# Editing a minibinder against CutA

The target is the divalent-cation tolerance protein CutA from Roseobacteraceae.

Target sequence: MTQPPPMGAVGAAKTRGVSARHNLPVDLNTGVTDHPVMHIIDIWVNCPSIDTADAITDALLDQQLIACANRYAPIQSAYVWDGGIQREQEHPLLLKTRADLAQQVEDAVRALHPYDVPPIIRIEATANADYLAWVHAVTRSM

Starting minibinder: QVPESQLSPNERIVLRLIRFGQALGASDEQIARVVNKHIARHERRLAREARRRSGLDDDLDEEDQ

Here is the predicted structure of the unmutated complex.
Amino acid sequence: MTQPPPMGAVGAAKTRGVSARHNLPVDLNTGVTDHPVMHIIDIWVNCPSIDTADAITDALLDQQLIACANRYAPIQSAYVWDGGIQREQEHPLLLKTRADLAQQVEDAVRALHPYDVPPIIRIEATANADYLAWVHAVTRSM
Amino acid sequence: QVPESQLSPNERIVLRLIRFGQALGASDEQIARVVNKHIARHERRLAREARRRSGLDDDLDEEDQ
């Protein structure tokens, strides 16, 4: 059950008494315009245990470094290690955050994950505008 | 201090949660909240596993996800 964005994310709605004019297709404003960033960063991490995945989830939500996390059913992974092919159960964890928080999320995962070199994969993803607004509203300011 | 190599996997996670919160300047209360949530989930998993070993858990719908 993926949680929909809260419709009552009042902070996001309230912060804008903002002129809607700021969003007009003609841009906007001024001088050199950075292209708007219309994406989130999905960060995939395979964890060796449910406890690791849940600890990462709880710590990062508490610090507002991510908007949400999805812990998937366990998988069987195969990989090369110590001169041979290993097969282990792993727990995929998907973390959703802003592009400007992605490095902080990686640093946090490294601190909490038991592997010396954890697999941390970043994927840029687009999403509906109201979901993007919610992601920004529930994550920390830079 | 007990070397990290002598800690159980759960004890290692708790230690890392504490160090992570301290490195970010989190308050003791904030750190304790995260650690206590982790411990509670860990204990629930242990209880479910014990029921399965005894044959009392015949359904996954009670599983805490």
């Amino acid at each position: 059950m993926t949680q929909p964005p809260p419709m009552g994310a009042v902070g996001a709605a309230k912060t804008r008494g903002v002129s809607a004019r700021h969003n007009l297709p003609v841009d906007l404003n001024t001088g050199v315009t950075d292209h708007p960033v219309m994406h989130i960063i999905d960060i995939w991490v395979n964890c060796p245990s449910i406890d690791t995945a849940d600890a990462i989830t709880d710590a990062l939500l508490d610090q507002q470094l991510i908007a949400c996390a999805n812990r998937y059913a366990p998988i069987q992974s195969a990989y090369v290690w110590d001169g041979g092919i290993q097969r282990e159960q792993e727990h995929p964890l998907l973390l959703k955050t802003r592009a400007d928080l992605a490095q902080q999320v990686e640093d946090a995962v490294r601190a909490l994950h038991p592997y010396d070199v954890p697999p941390i994969i970043r994927i840029e993803a687009t999403a509906n505008a109201d979901y993007l607004a919610w992601v920004h509203a529930v994550t920390r300011s830079m | 201090q007990v070397p990290e190599s002598q800690l159980s996997p759960n004890e290692r996670i708790v230690l890392r949660l504490i160090r992570f919160g301290q490195a970010l300047g989190a308050s003791d209360e904030q750190i304790a909240r995260v650690v206590n949530k982790h411990i509670a989930r860990h204990e629930r998993r242990l209880a479910r596993e014990a029921r399965r070993r005894s044959g009392l858990d015949d359904d996954l719908d009670e599983e805490d996800q």

Every structure and every change in binding described here is a computed prediction, not a measurement.

## Round 1

Does the starting design, our first template, improve when we change serine 5 to glutamate, alanine 26 to serine and histidine 38 to phenylalanine? In the binder's loops, Ser5 has no stable contact and Ala26 grazes target Gln63. His38, in helix 2, rests against target Asp51.

Result: Yes, predicted binding improves, and this becomes the template.

Ser26 now hydrogen-bonds to target Gln63, Phe38 lies against target Asp51 and Ala55, and Glu5 stays unengaged. Either new contact could help, but this round cannot separate the edits.

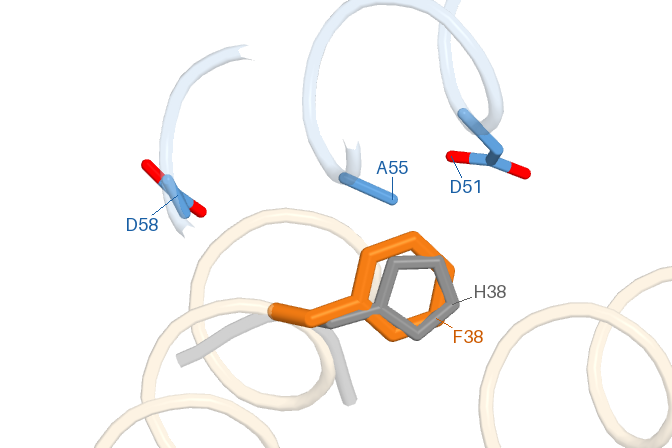
Histidine 38 to phenylalanine, with the old side chain gray, the new one orange, and target Asp51, Ala55 and Asp58 blue. In every panel, a dashed line is a polar contact in that particular model; the text goes by what most predictions agree on, which may be fewer bonds.

## Round 2

Is there any penalty for changing isoleucine 13 to serine, valine 34 to lysine and arginine 41 to tyrosine? Ile13, in helix 1, touches target Asp51. In helix 2, Val34 meets target Ala59 and Asp62, while Arg41 touches target Asp54 and forms a salt bridge with Asp58.

Result: Yes, a large predicted penalty. The template stays.

The variant cannot be placed reliably on CutA. Losing two hydrophobic side chains and a salt bridge could all contribute.

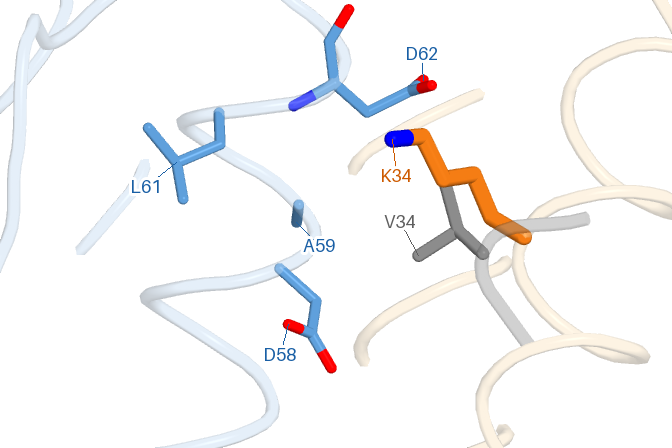
Valine 34 to lysine, laid onto the template's pose, with target Asp58, Ala59, Leu61 and Asp62.

## Round 3

What does changing isoleucine 13 to glycine do to binding strength? The binder's Ile13 leans on target Asp51.

Result: Predicted strength falls sharply, and the edit is dropped.

Again, no trustworthy pose emerges. Glycine has no side chain and makes helices more flexible, so it may both leave a gap and loosen helix 1.

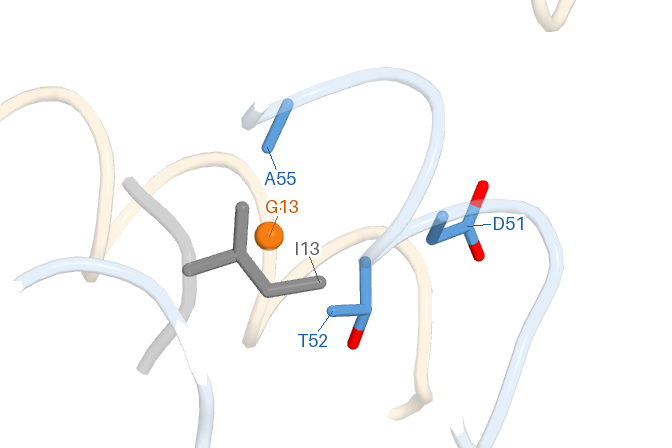
Isoleucine 13 to glycine, beside target Asp51, Thr52 and Ala55.

## Round 4

Is arginine 45 to glutamate a gain, a loss or neutral? Arg45, in binder helix 2, touches target Ile50 and forms salt bridges with Asp51 and Asp54, though the target's like-charged Arg71 is close.

Result: A predicted loss, so the template keeps arginine.

Glu45 finds no stable partner, while binder Gln30 gains packing against target Asp62. The likely cost is the two salt bridges, which a negative side chain cannot make with aspartates.

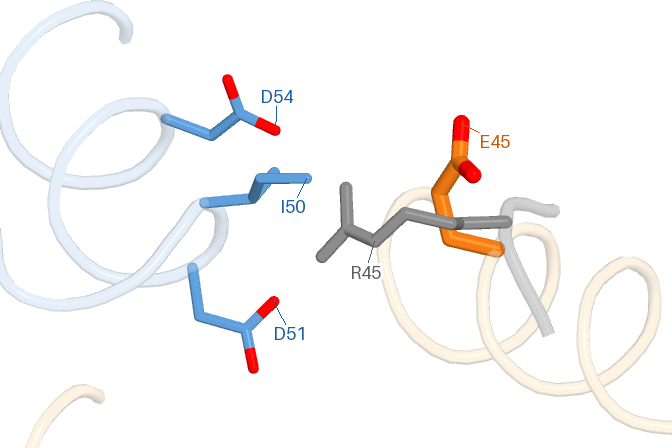
Arginine 45 to glutamate, with target Ile50, Asp51 and Asp54.

## Round 5

What is the effect of arginine 45 to tyrosine? The same contacts with target Ile50, Asp51 and Asp54 are in play.

Result: Negative, as computed. The template is unchanged.

Tyr45 makes no lasting contact. Binder Asn10 gains a hydrogen bond to target Asp51 and binder Gln30 settles against target Asp62, but binder Leu17 leaves target Leu112. Since a neutral replacement also hurts, the positive charge probably matters.

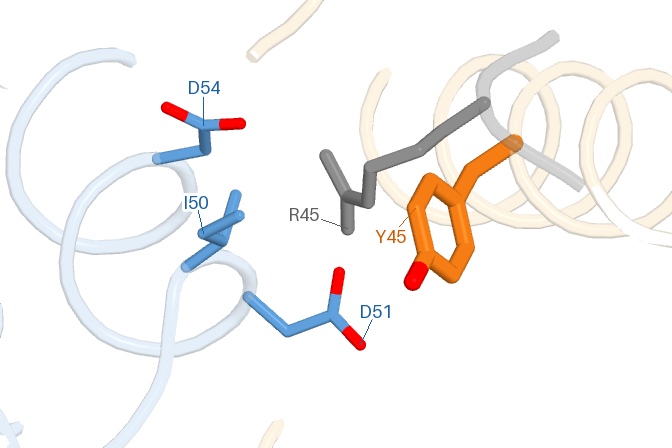
Arginine 45 to tyrosine, with target Ile50, Asp51 and Asp54.

## Round 6

Would arginine 45 to proline make the binder better? The arginine reaches from helix 2 to pair with target Asp51 and Asp54.

Result: Probably not; it looks far worse in the prediction and is discarded.

Pro45 has no stable contact, although binder Asn10 hydrogen-bonds to target Asp51 and binder His42 meets target Asp54. Proline lacks the backbone hydrogen a helix uses, which may explain why it costs more than glutamate or tyrosine.

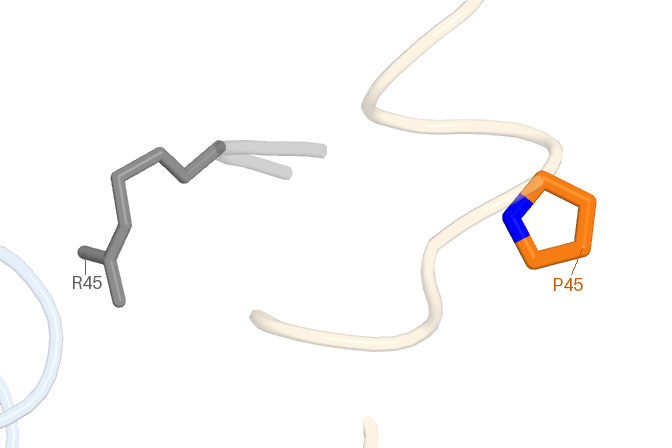
Arginine 45 to proline, with the old binder laid onto the new pose and no target residue near enough to draw.

## Round 7

Compared with the template, does binding improve with leucine 17 to lysine, phenylalanine 20 to isoleucine and arginine 41 to leucine? In helix 1, Leu17 touches target Ala55 and Leu112, and Phe20 nestles among target Ala59, Gln63, Ala108 and Leu112. Arg41 meets target Asp54 and pairs with Asp58.

Result: No, predicted binding declines steeply. None of the edits is kept.

There is no reliable pose to inspect. Plausible causes include a charge on a hydrophobic surface, a missing ring and a lost salt bridge.

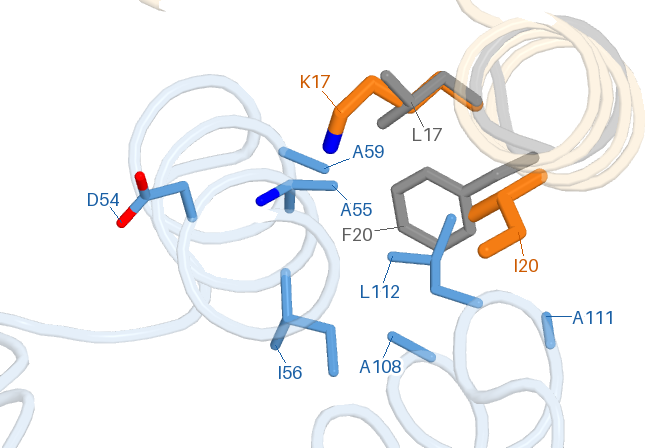
Phenylalanine 20 to isoleucine and leucine 17 to lysine, laid onto the template's pose near target Ala55, Ala59, Ala108 and Leu112.

## Round 8

Does lysine 37 to arginine carry a binding penalty? Lys37, in binder helix 2, only brushes target Asp58.

Result: None is predicted, and no bonus either. Lysine stays.

Arg37 sits more fully against target Asp58, but without a salt bridge. Both side chains are long and positive, so they probably serve equally well.

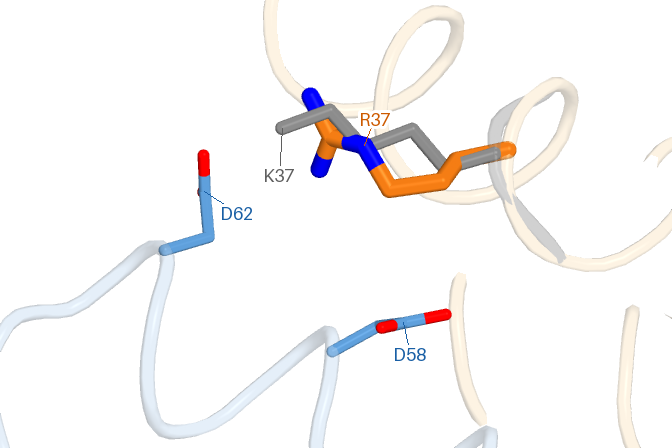
Lysine 37 to arginine, beside target Asp58 and Asp62.

## Round 9

How does isoleucine 13 to proline affect binding strength? Ile13 contacts target Asp51 from early in binder helix 1.

Result: Modelled strength decreases, so isoleucine remains.

Pro13 still touches target Asp51, and binder Phe38 adds a contact with target Asp54, so the contacts do not explain the drop. Proline may strain the helix or fill the space less well.

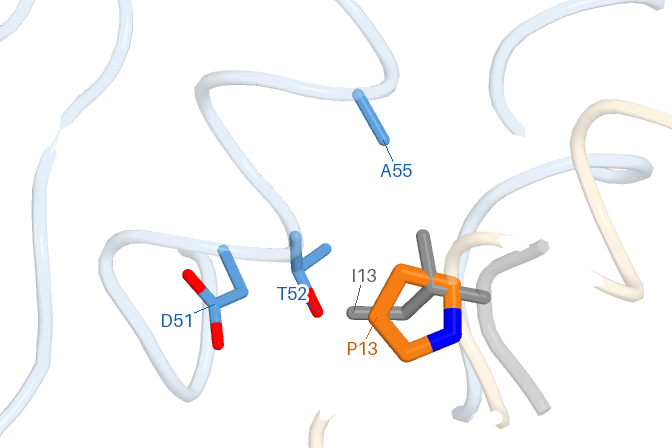
Isoleucine 13 to proline, near target Asp51, Thr52 and Ala55.

## Round 10

Gain, loss or neutral: which describes phenylalanine 20 to methionine? The binder's ring sits among target Ala59, Gln63, Ala108 and Leu112.

Result: A large predicted loss. The template stands.

This edit alone leaves the binder without a dependable pose. Methionine is hydrophobic too, which suggests the site needs the broad, rigid shape of the ring as well as its greasiness.

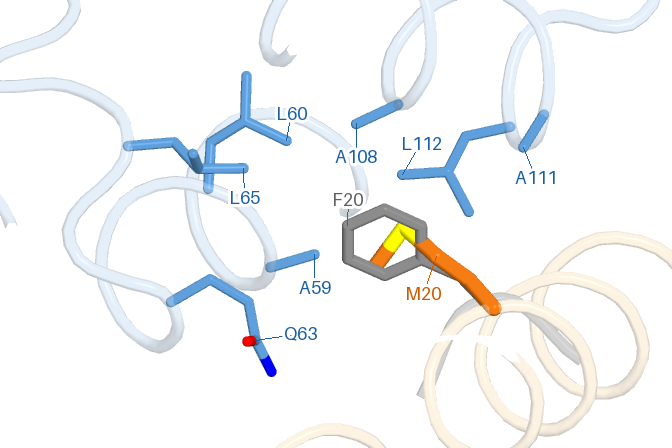
Phenylalanine 20 to methionine, among target residues including Ala59, Gln63, Ala108 and Leu112.

## Round 11

What verdict sums up arginine 16 to glutamine? Arg16, in binder helix 1, lies along target Leu112 and hydrogen-bonds to the backbone of target His113.

Result: Negative for predicted binding. The edit is set aside.

Gln16 only skims target Ala111 and Leu112, and binder Leu17 also loses its contact with that leucine. Glutamine is probably too short to reproduce arginine's packing and hydrogen bond.

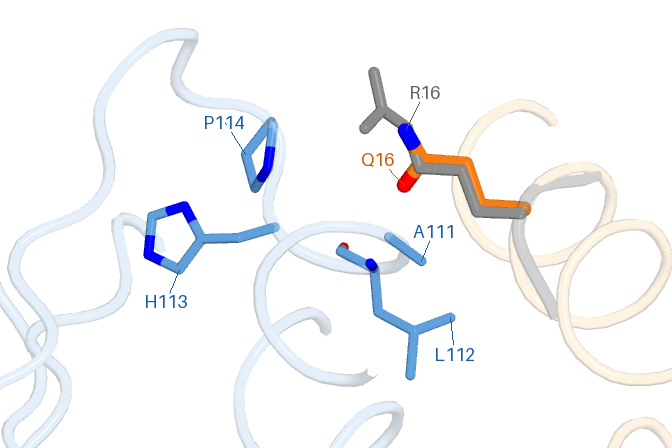
Arginine 16 to glutamine, with target Ala111, Leu112, His113 and Pro114.

## Round 12

Would the binder benefit from leucine 17 to serine? Leu17 spans target Ala55 and Leu112.

Result: Probably not; predicted binding looks worse, and leucine stays.

Ser17 hardly reaches either partner. Binder Asn10 gains a hydrogen bond to target Asp51 and binder Gln30 rests on target Asp62, but these apparently cannot replace leucine's hydrophobic bulk.

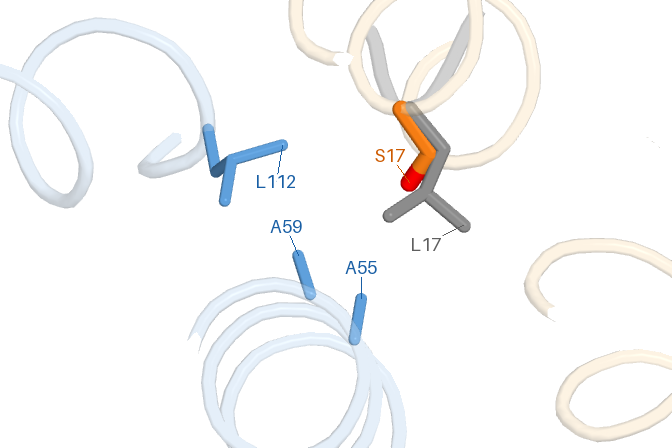
Leucine 17 to serine, near target Ala55, Ala59 and Leu112.

## Round 13

Does asparagine 10 to aspartate improve on the template? Asn10, near the start of binder helix 1, has a glancing contact with target Asp51.

Result: No, predicted binding is on a par. The template is retained.

Asp10 has no persistent contact. It may avoid the like-charged target Asp51 at little cost, since the original contact is so light.

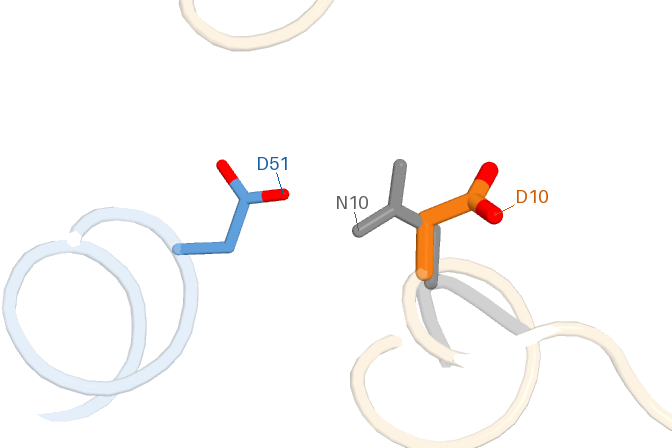
Asparagine 10 to aspartate, with target Asp51.

## Round 14

Is there a cost to reverting phenylalanine 38 to histidine? Binder Phe38 covers target Asp51 and Ala55.

Result: No cost is predicted, and no benefit. Phenylalanine stays.

His38 keeps the contact with target Asp51 and gives up Ala55. Either ring seems adequate, so the gain in round 1 may owe more to its other edits, perhaps the hydrogen bond from binder Ser26.

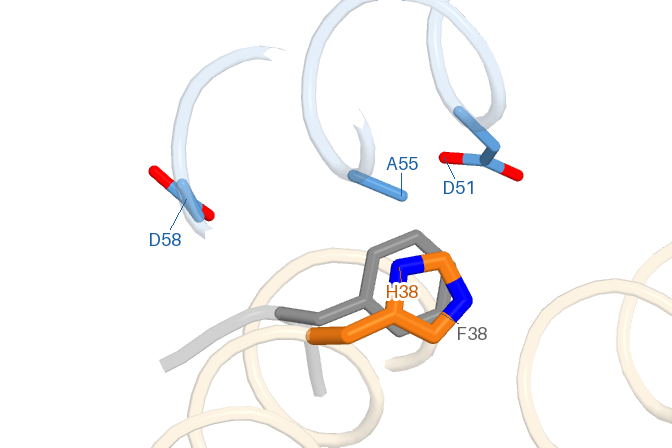
Phenylalanine 38 to histidine, beside target Asp51, Ala55 and Asp58.

## Round 15

What is the impact of leucine 24 to glutamine on binding strength? Leu24, late in binder helix 1, rests against target Gln63.

Result: Predicted strength increases, and this variant becomes the template.

Gln24 keeps that contact and adds a hydrogen bond to target Arg140. Binder Gln30 gains packing against target Asp62, while binder Leu17 loses target Leu112. The likely advantage is glutamine's amide, which can accept a hydrogen bond from arginine as leucine's side chain cannot.

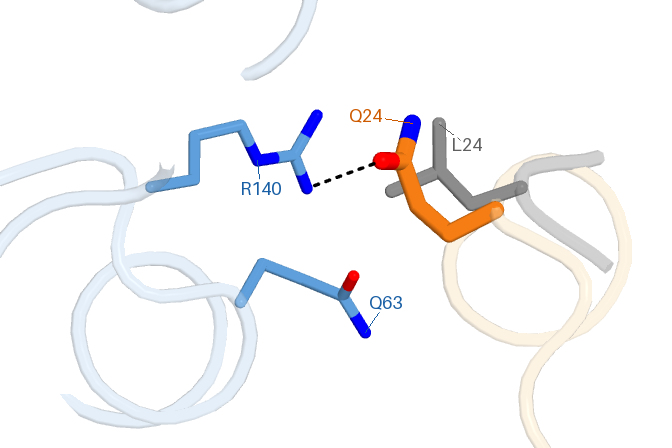
Leucine 24 to glutamine, with target Gln63 and Arg140.

## Round 16

Should asparagine 10 to leucine be labelled gain, loss or neutral? Binder Asn10 still just grazes target Asp51.

Result: A predicted gain, carried forward into the template.

Leu10 touches target Asp51 just as lightly, so the contacts offer no explanation. Leucine favors helices more than asparagine or aspartate does, and it may steady helix 1.

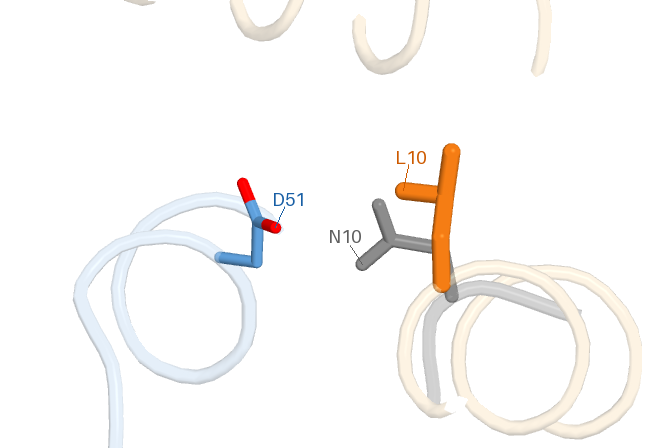
Asparagine 10 to leucine, with target Asp51.

## Round 17

In brief, what is the combined effect of arginine 16 to tryptophan, glutamine 30 to glutamate and arginine 45 to lysine? Arg16 now touches target Leu112 and Pro114. Gln30, in helix 2, touches and hydrogen-bonds to target Asp62. Arg45 meets target Ile50 and bridges Asp51 and Asp54.

Result: Strongly negative, by prediction. The template holds.

The variant's placement is uncertain. Tryptophan may be too bulky, glutamate may repel target Asp62, and lysine may not span both aspartates, but no single edit can be blamed.

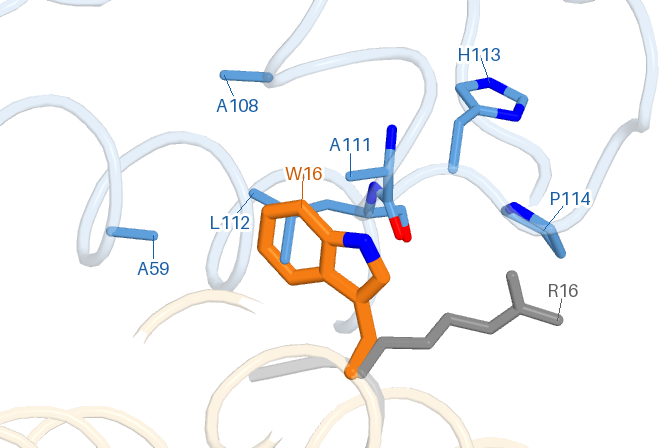
Arginine 16 to tryptophan, laid onto the template's pose near target Ala111, Leu112, His113 and Pro114.

## Round 18

Would isoleucine 13 to threonine give a better binder? Ile13 still sits against target Asp51.

Result: Probably not; predicted binding looks unchanged, and isoleucine is kept.

Thr13 lightly touches target Asp51 and Ala55. Like isoleucine, threonine branches at its first side-chain carbon, and that shared shape may be why it is tolerated where glycine and proline are not.

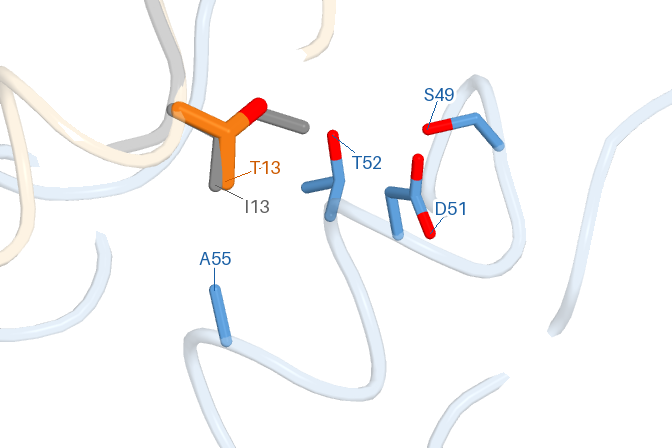
Isoleucine 13 to threonine, near target Ser49, Asp51, Thr52 and Ala55.

## The final design

The best design is the template from round 16, predicted to bind far better than the start and with a confidently modelled interface. It carries serine 5 to glutamate, asparagine 10 to leucine, leucine 24 to glutamine, alanine 26 to serine and histidine 38 to phenylalanine.

Final sequence: QVPEEQLSPLERIVLRLIRFGQAQGSSDEQIARVVNKFIARHERRLAREARRRSGLDDDLDEEDQ

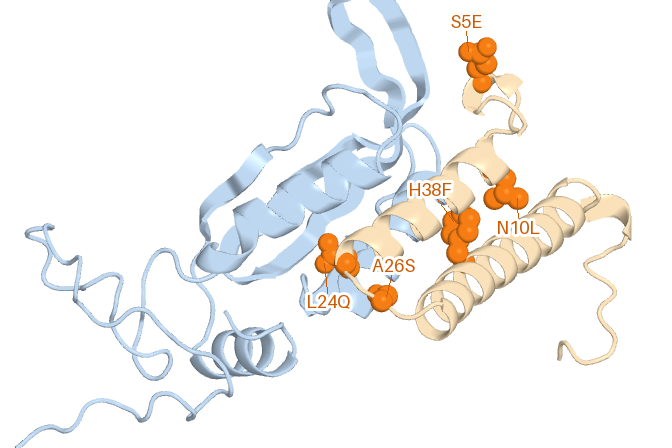
The final complex, with the target pale blue, the binder pale orange and the side chains that differ from the start as orange spheres.

## What CutA wants from a binder

On binder helix 1, the predictions favor side chains that cover the target's hydrophobic patch of Ala55, Ala59, Ala108 and Leu112: an aromatic ring at 20, a sizeable hydrophobic residue at 17 and a long arginine at 16. Position 13 suits isoleucine or threonine, and leucine is preferred at 10.

On helix 2, they favor positive charges and hydrogen-bond donors facing the target's acidic row of Asp51, Asp54, Asp58 and Asp62. Binder Arg45 has the clearest support. Gln30, Val34, Arg41 and His42 also contact this row, but none is edited alone. Position 37 accepts lysine or arginine, and 38 takes histidine or phenylalanine.

Near the turn between the helices, they favor polar partners for target Gln63 and Arg140, namely binder Gln24 and possibly Ser26. They disfavor glycine at 13, proline at 13 or 45, smaller side chains at 16, 17 or 20, and losing the positive charge at 45.